Engineer: The target is Protein SCO1/2 from Bacteroidota: MTNQNGEIVTNKTFDNKIYITDFFFTVCPGICPKMAENMTLIQEEFLQSEDVMLLSHSVTPDFDTPEVLQKYAERKKVNPNKWHLVTGDKEVIYNLGRNEYFVEEDLGEIKSNDDFLHTENFILVDKNRHIRGIYNGLNTTSINHLIADVKTLQNE

The starting design is a 68-residue minibinder: PDYDAYFARVFRYFDRESEGYTEEQVERMKERMMDMLRELLDDEELAEVLTLFERHFSAFFARWLRRQ

This is the structural model for those sequences.
């Protein structure tokens, strides 16, 4: 996948990193502004921590080009060394969300690329690439728990 | 980019997400989307994209009103 600066982002980018990841689209007027606000709070909490990163995946990669993501990043005060906004192949992104991060609770239903991937969840991933928690990205109490959990993981 | 297809997908998503919204919330949704489009796109293409956006929003809003 490619980030807002045109840089390639792979699993190696997050080697030995704790990271928080979510899914968004730039034009979303509903939950995405609040989720981005809460991702910014997490970014600022760990701004000086070299072992904590953030990763946001576009669910509309055809519109959210790297150039569009760059403008979005400026508006949201994204620090490019901490927080990658990524675009790429829609099928790859949707497979990550549905099958790797389990961001949709869809028991038995087959979803197509026309079925919009949508979630308010933040996913916490440890340095060994294990999911350690799933948090409501709209809920301030959940964000506080996530931050505390990241600090716990930093001491392991 | 195929903006017509993009907005068709986006407003199909909002048909479901706008259940229970007040008219004020629907208008705020429109304003936030237009503001973001103005931030993300160059002036050359913006007028055409906003025209397409307005058509798709108008169709969406008509559907939303019928559900009220």
């Amino acid at each position: 996948m490619t980030n807002q600066n045109g840089e390639i982002v792979t699993n190696k980018t997050f080697d030995n990193k704790i990271y928080i990841t979510d899914f968004f689209f730039t034009v979303c007027p509903g939950i995405c502004p609040k989720m981005a606000e809460n991702m910014t709070l997490i970014q600022e909490e760990f701004l000086q921590s070299e072992d904590v990163m953030l990763l946001s995946h576009s669910v509309t990669p055809d519109f959210d080009t790297p150039e569009v993501l760059q403008k979005y990043a400026e508006r949201k005060k994204v620090n490019p060394n901490k927080w990658h906004l990524v675009t790429g192949d829609k099928e790859v992104i949707y497979n990550l969300g549905r099958n790797e991060y389990f961001v949709e609770e869809d028991l038995g239903e087959i979803k197509s690329n026309d079925d919009f991937l949508h979630t308010e969840n933040f996913i916490l991933v440890d340095k060994n690439r294990h999911i350690r928690g799933i948090y409501n990205g709209l809920n301030t109490t959940s964000i506080n728990h996530l931050i505390a959990d990241v600090k716990t993981l930093q001491n392991e | 980019p195929d903006y017509d297809a993009y907005f068709a997908r986006v407003f199909r998503y909002f048909d479901r997400e706008s259940e229970g919204y007040t008219e004020e919330q629907v208008e705020r949704m429109k304003e936030r989307m237009m503001d973001m489009l103005r931030e993300l796109l160059d002036d050359e293409e913006l007028a055409e994209v906003l025209t397409l956006f307005e058509r798709h929003f108008s169709a969406f809003f008509a559907r939303w009103l019928r559900r009220q």

How does it sit?

Analyst: Binder helix 1 lies against target F25, T60, F63, F116 and H118. Helix 2 covers target V27 and P29 and reaches the helix bearing V68, K71, Y72 and R75. Every structure and binding outcome here is a computed prediction, not a measurement.

Engineer: If this first parent acquires F14->W/M33->S/L40->I/L41->I, which way does binding move?

Analyst: Downward, most likely. W14 loses target F25, and I40 trades target Y72 for F63. S33 hydrogen-bonds to the target's V27 backbone but leaves P29. Lost hydrophobic contact may outweigh that bond.

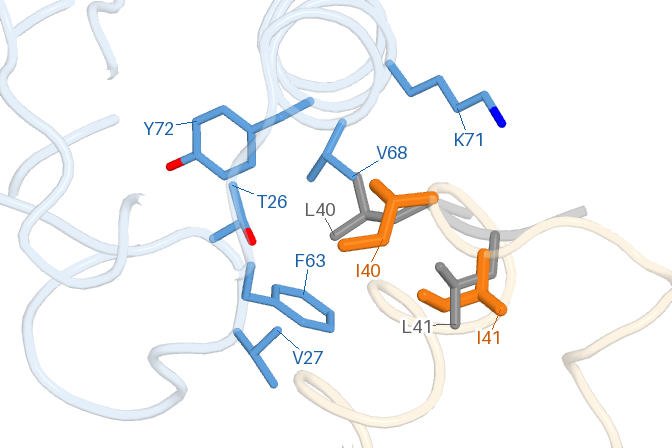
L40->I/L41->I near target F63, V68, K71 and Y72, with old side chains gray, new ones orange and target residues blue. Here and below, any dashes link polar atoms that lie close in one sampled model; the text counts only contacts that most of the models share.

Engineer: Does Y6->H/R9->Y/M33->Y/M36->A gain or lose affinity?

Analyst: It is predicted to lose a great deal. H6 and Y33 keep their partners, and Y9 adds a hydrogen bond to target Y94, but A36 drops target Y72 and R75. No single mutation can be blamed.

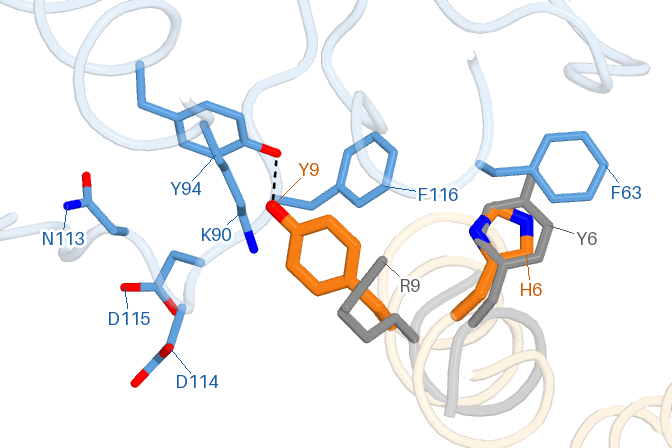
R9->Y/Y6->H near target F63, K90, Y94 and F116.

Engineer: Is M36->R alone an improvement or a regression?

Analyst: A predicted regression. Arginine leaves target Y72 and R75 for V27, perhaps repelled by R75, and binder R32 loses its hydrogen bond to the target's P29 backbone.

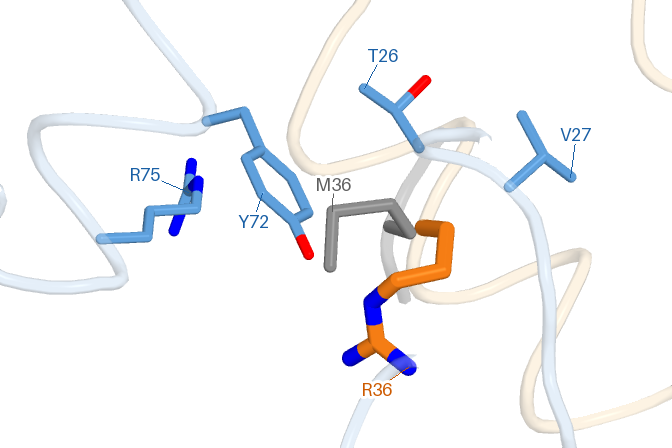
M36->R near target V27, Y72 and R75.

Engineer: Where would V10->I take binding?

Analyst: Probably nowhere. The larger side chain keeps target F25 and adds F116, but the parent stays.

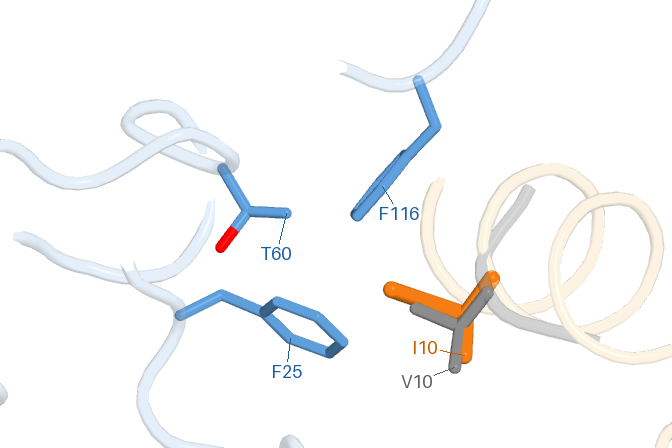
V10->I near target F25, T60 and F116.

Engineer: Does Y6->A gain or lose affinity?

Analyst: It loses predicted affinity. Tyrosine rests against target T60 and F63, whereas alanine only grazes D62 and F63. Binder M33 and M36 also lose contacts.

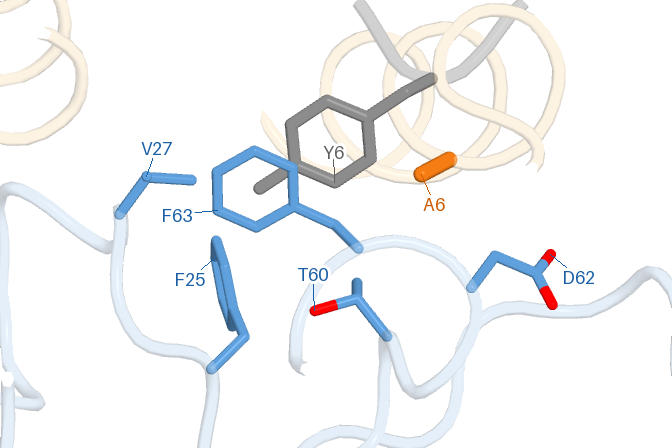
Y6->A near target T60, D62 and F63.

Engineer: How does Y6->N compare with the parent?

Analyst: It is a predicted regression. Asparagine only brushes target T60 and F63, suggesting that this parent relies on the ring to fill that space.

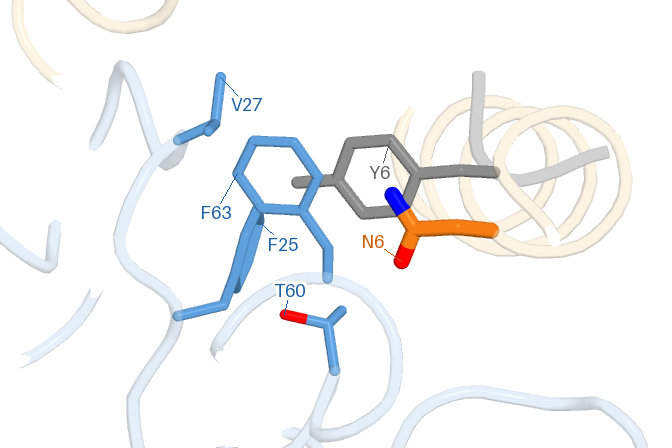
Y6->N near target T60 and F63.

Engineer: Which way does binding move with D35->Q?

Analyst: It likely stays flat. Aspartate has no lasting target contact, and glutamine just skims target R75, while binder M36 loses target Y72.

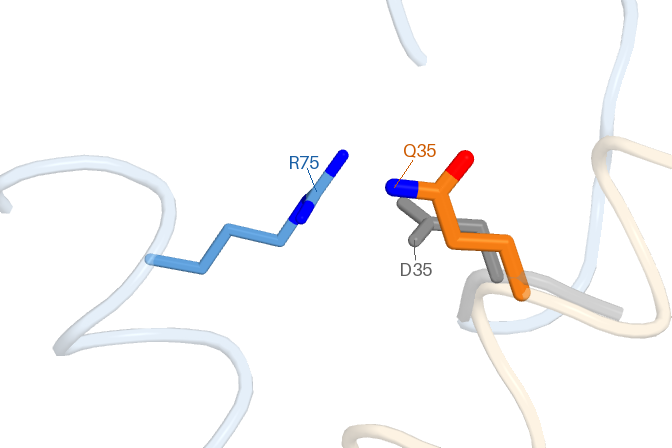
D35->Q near target R75.

Engineer: Does Y6->A/F14->Y/M36->R/L37->I gain or lose affinity?

Analyst: It gains predicted affinity and becomes the parent. A6 now sits against target D62 and F63. Binder P1 meets target T65, F7 meets F63, and D2 forms a backbone-to-backbone hydrogen bond with D62. Y14 keeps only target P29, R36 moves to V27, and I37 keeps only F63. Y6->A and M36->R each hurt alone, so the combination seems to matter, perhaps by letting helix 1 settle closer.

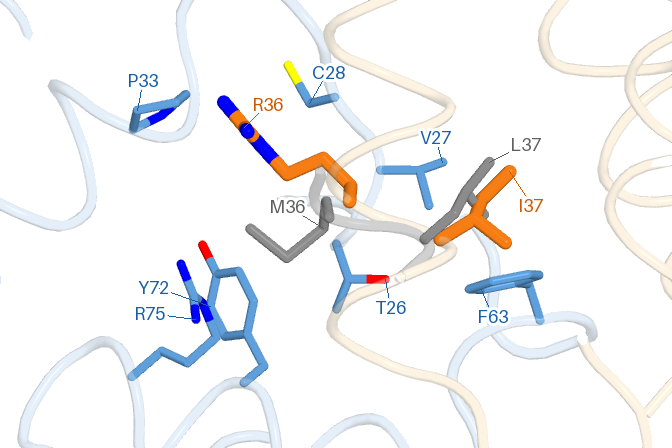
M36->R/L37->I near target V27, F63, Y72 and R75.

Engineer: Is D2->Y/M33->V/L41->A/V49->I an improvement or a regression?

Analyst: A severe predicted regression, with no reliable placement on the target. In the parent, D2 bonds to target D62, M33 covers P29, L41 meets F63 and V49 grazes it. Which change matters is unresolved.

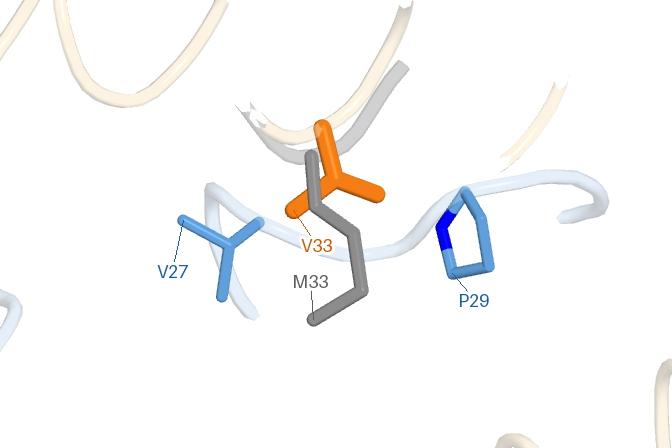
M33->V near target V27 and P29.

Engineer: If this parent acquires V10->I, where does binding go?

Analyst: Upward, most likely, and this becomes the parent. Valine already touches target F25 and F116, and isoleucine adds T60. The same mutation was neutral earlier, so its extra carbon may fill room left by binder Y6.

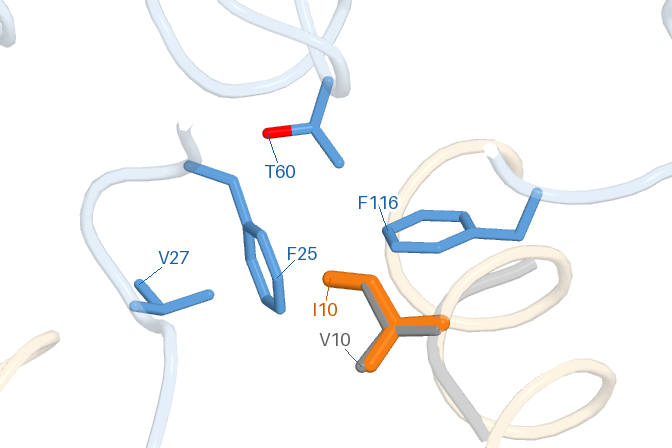
V10->I near target F25, T60 and F116.

Engineer: Does M33->L/R36->K/E39->R/L40->F gain or lose affinity?

Analyst: The predicted loss is large, and the binding pose becomes uncertain. R39 could repel target R75, and phenylalanine might crowd L40's niche among target T26, V68, K71 and Y72, but neither idea is isolated.

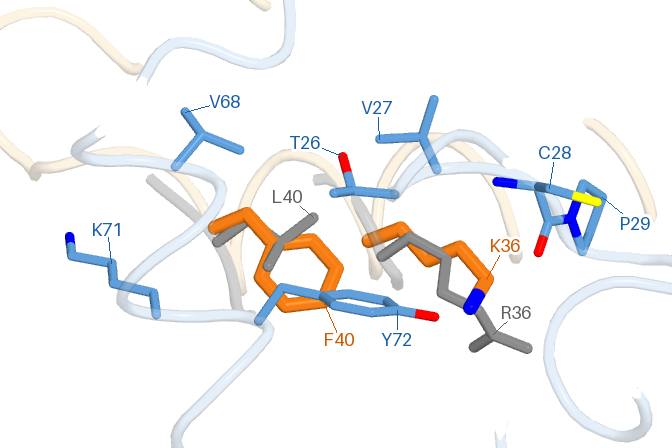
L40->F/R36->K near target V27, V68, K71 and Y72.

Engineer: Is Y13->F/R36->K/I37->F/D42->A better or worse than the parent?

Analyst: Far worse, by prediction. F13, K36 and F37 keep their partners, but A42 gives up the salt bridge to target K71. Binder D2 and R9 also lose hydrogen bonds to the backbone of target D62 and V59, so lost polar anchoring may contribute.

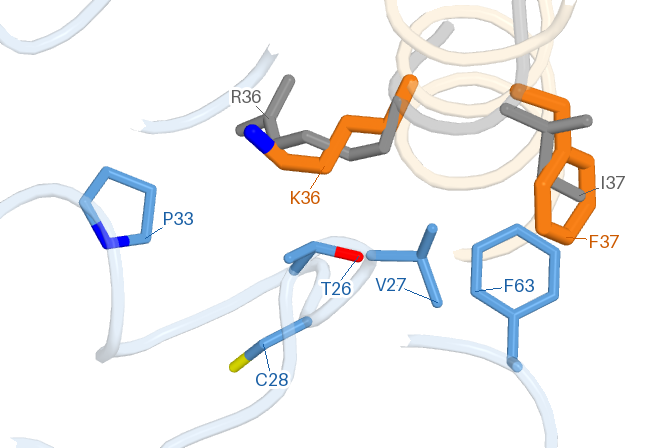
R36->K/I37->F near target V27 and F63.

Engineer: Which way would S58->D move binding?

Analyst: Probably neither way. This helix 3 position makes no steady target contact with either side chain.

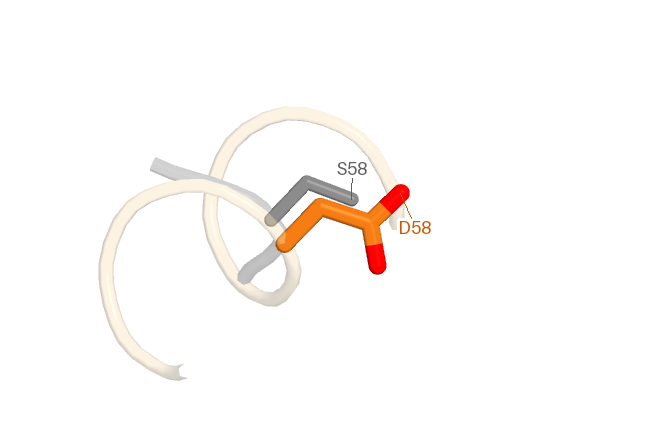
S58->D, with no target residue close enough to draw.

Engineer: Does R9->I gain or lose affinity?

Analyst: It loses heavily in the prediction, with no dependable pose. Despite lying against like-charged target K90, the parent's R9 hydrogen-bonds to the target's V59 backbone and forms a salt bridge with D62. Isoleucine's side chain can do neither, which likely explains the drop.

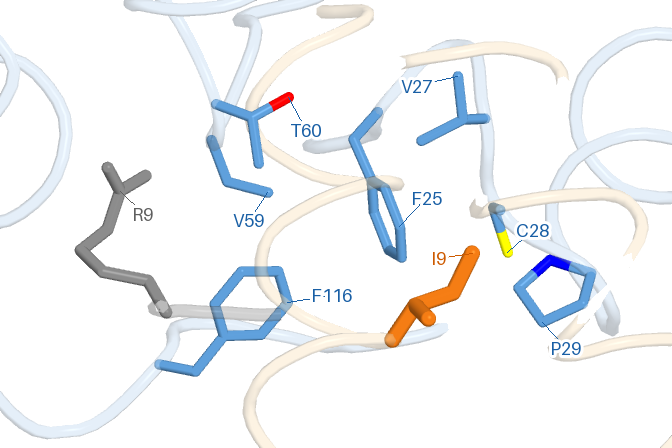
R9->I laid onto the parent's pose, near target V59, T60 and F116.

Engineer: Is D2->E/F7->A/Y14->F/E39->Y an improvement or a regression?

Analyst: A large predicted regression. F14 and Y39 keep their partners, but E2 loses the backbone bond to target D62, A7 leaves target F63, and binder P1 leaves target T65. The binder's N-terminal end seems to loosen, even though Y13 gains a hydrogen bond to target H118.

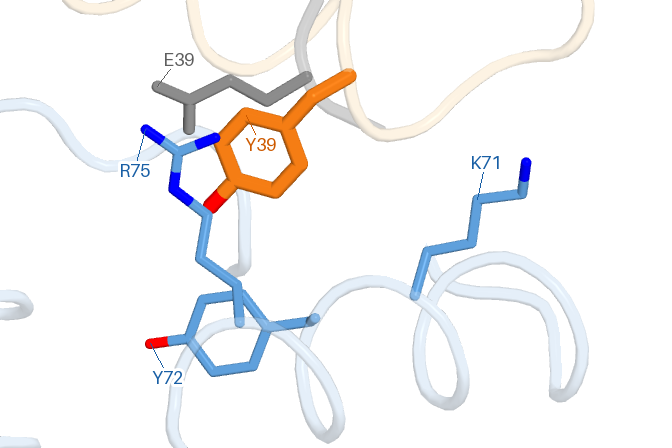
E39->Y near target K71, Y72 and R75.

Engineer: Where does binding go with E24->A?

Analyst: Most likely nowhere. Neither side chain engages the target from this part of helix 2, and the parent stays.

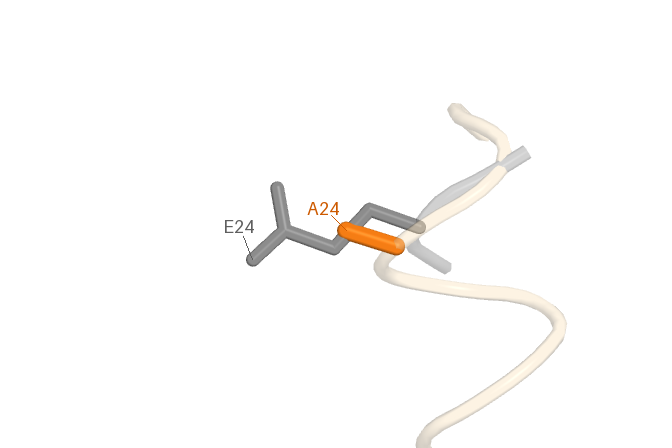
E24->A, with no target residue near enough to show.

Engineer: Does P1->S/D2->N/L40->D/D42->G gain or lose affinity?

Analyst: Predicted affinity falls sharply. S1 leaves target T65, N2 loses the backbone bond to D62, and G42 forfeits the K71 salt bridge. D40 pairs with target R75 but abandons T26, V68 and K71. The new charge pair apparently cannot repay these losses.

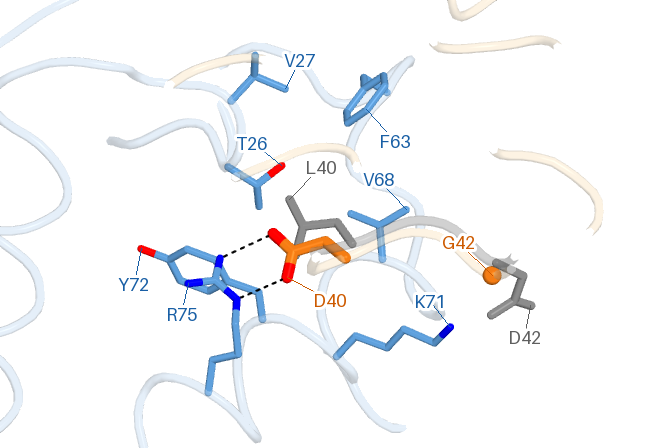
L40->D/D42->G near target V68, K71, Y72 and R75.

Engineer: Which design is best overall?

Analyst: The one carrying Y6->A/V10->I/F14->Y/M36->R/L37->I. It is predicted to bind far better than the start, with a confidently modelled interface.

Its sequence is: PDYDAAFARIFRYYDRESEGYTEEQVERMKERMMDRIRELLDDEELAEVLTLFERHFSAFFARWLRRQ

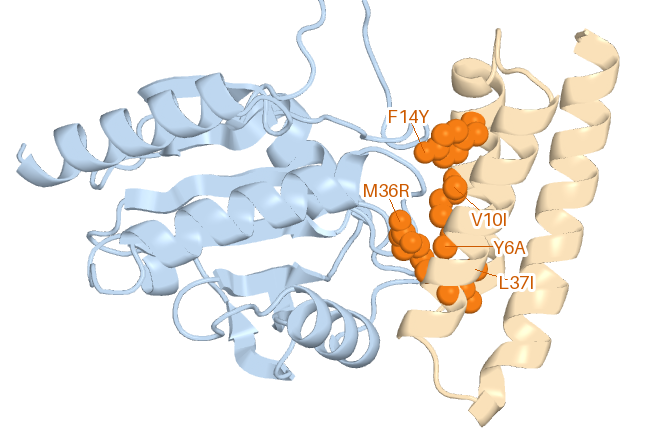
The final complex, with the target pale blue, the binder pale orange and side chains that differ from the start as orange spheres.

Engineer: What does this target want from a binder?

Analyst: The predictions favor hydrophobic cover edged with polar anchors. Binder Y3, F7, I37 and L41 gather around target F63, while I10 fits against target F25, T60 and F116. Binder Y13 meets target F116 and H118, and Y14, M29, R32 and M33 surround target P29. Leucine at binder position 40 suits the niche by target V68 and Y72.

The anchors are binder R9 with target V59 and D62, binder D2's backbone with target D62, and binder D42 with target K71. Alanine at 6 and arginine at 36 are favored only alongside their companion mutations, while changes at 24, 35 and 58 matter little.

The clearest thing to avoid is replacing R9 with an aliphatic residue. The predictions also discourage loosening the N-terminal contacts or replacing M33, L40 or D42, though that evidence comes only from combined mutations.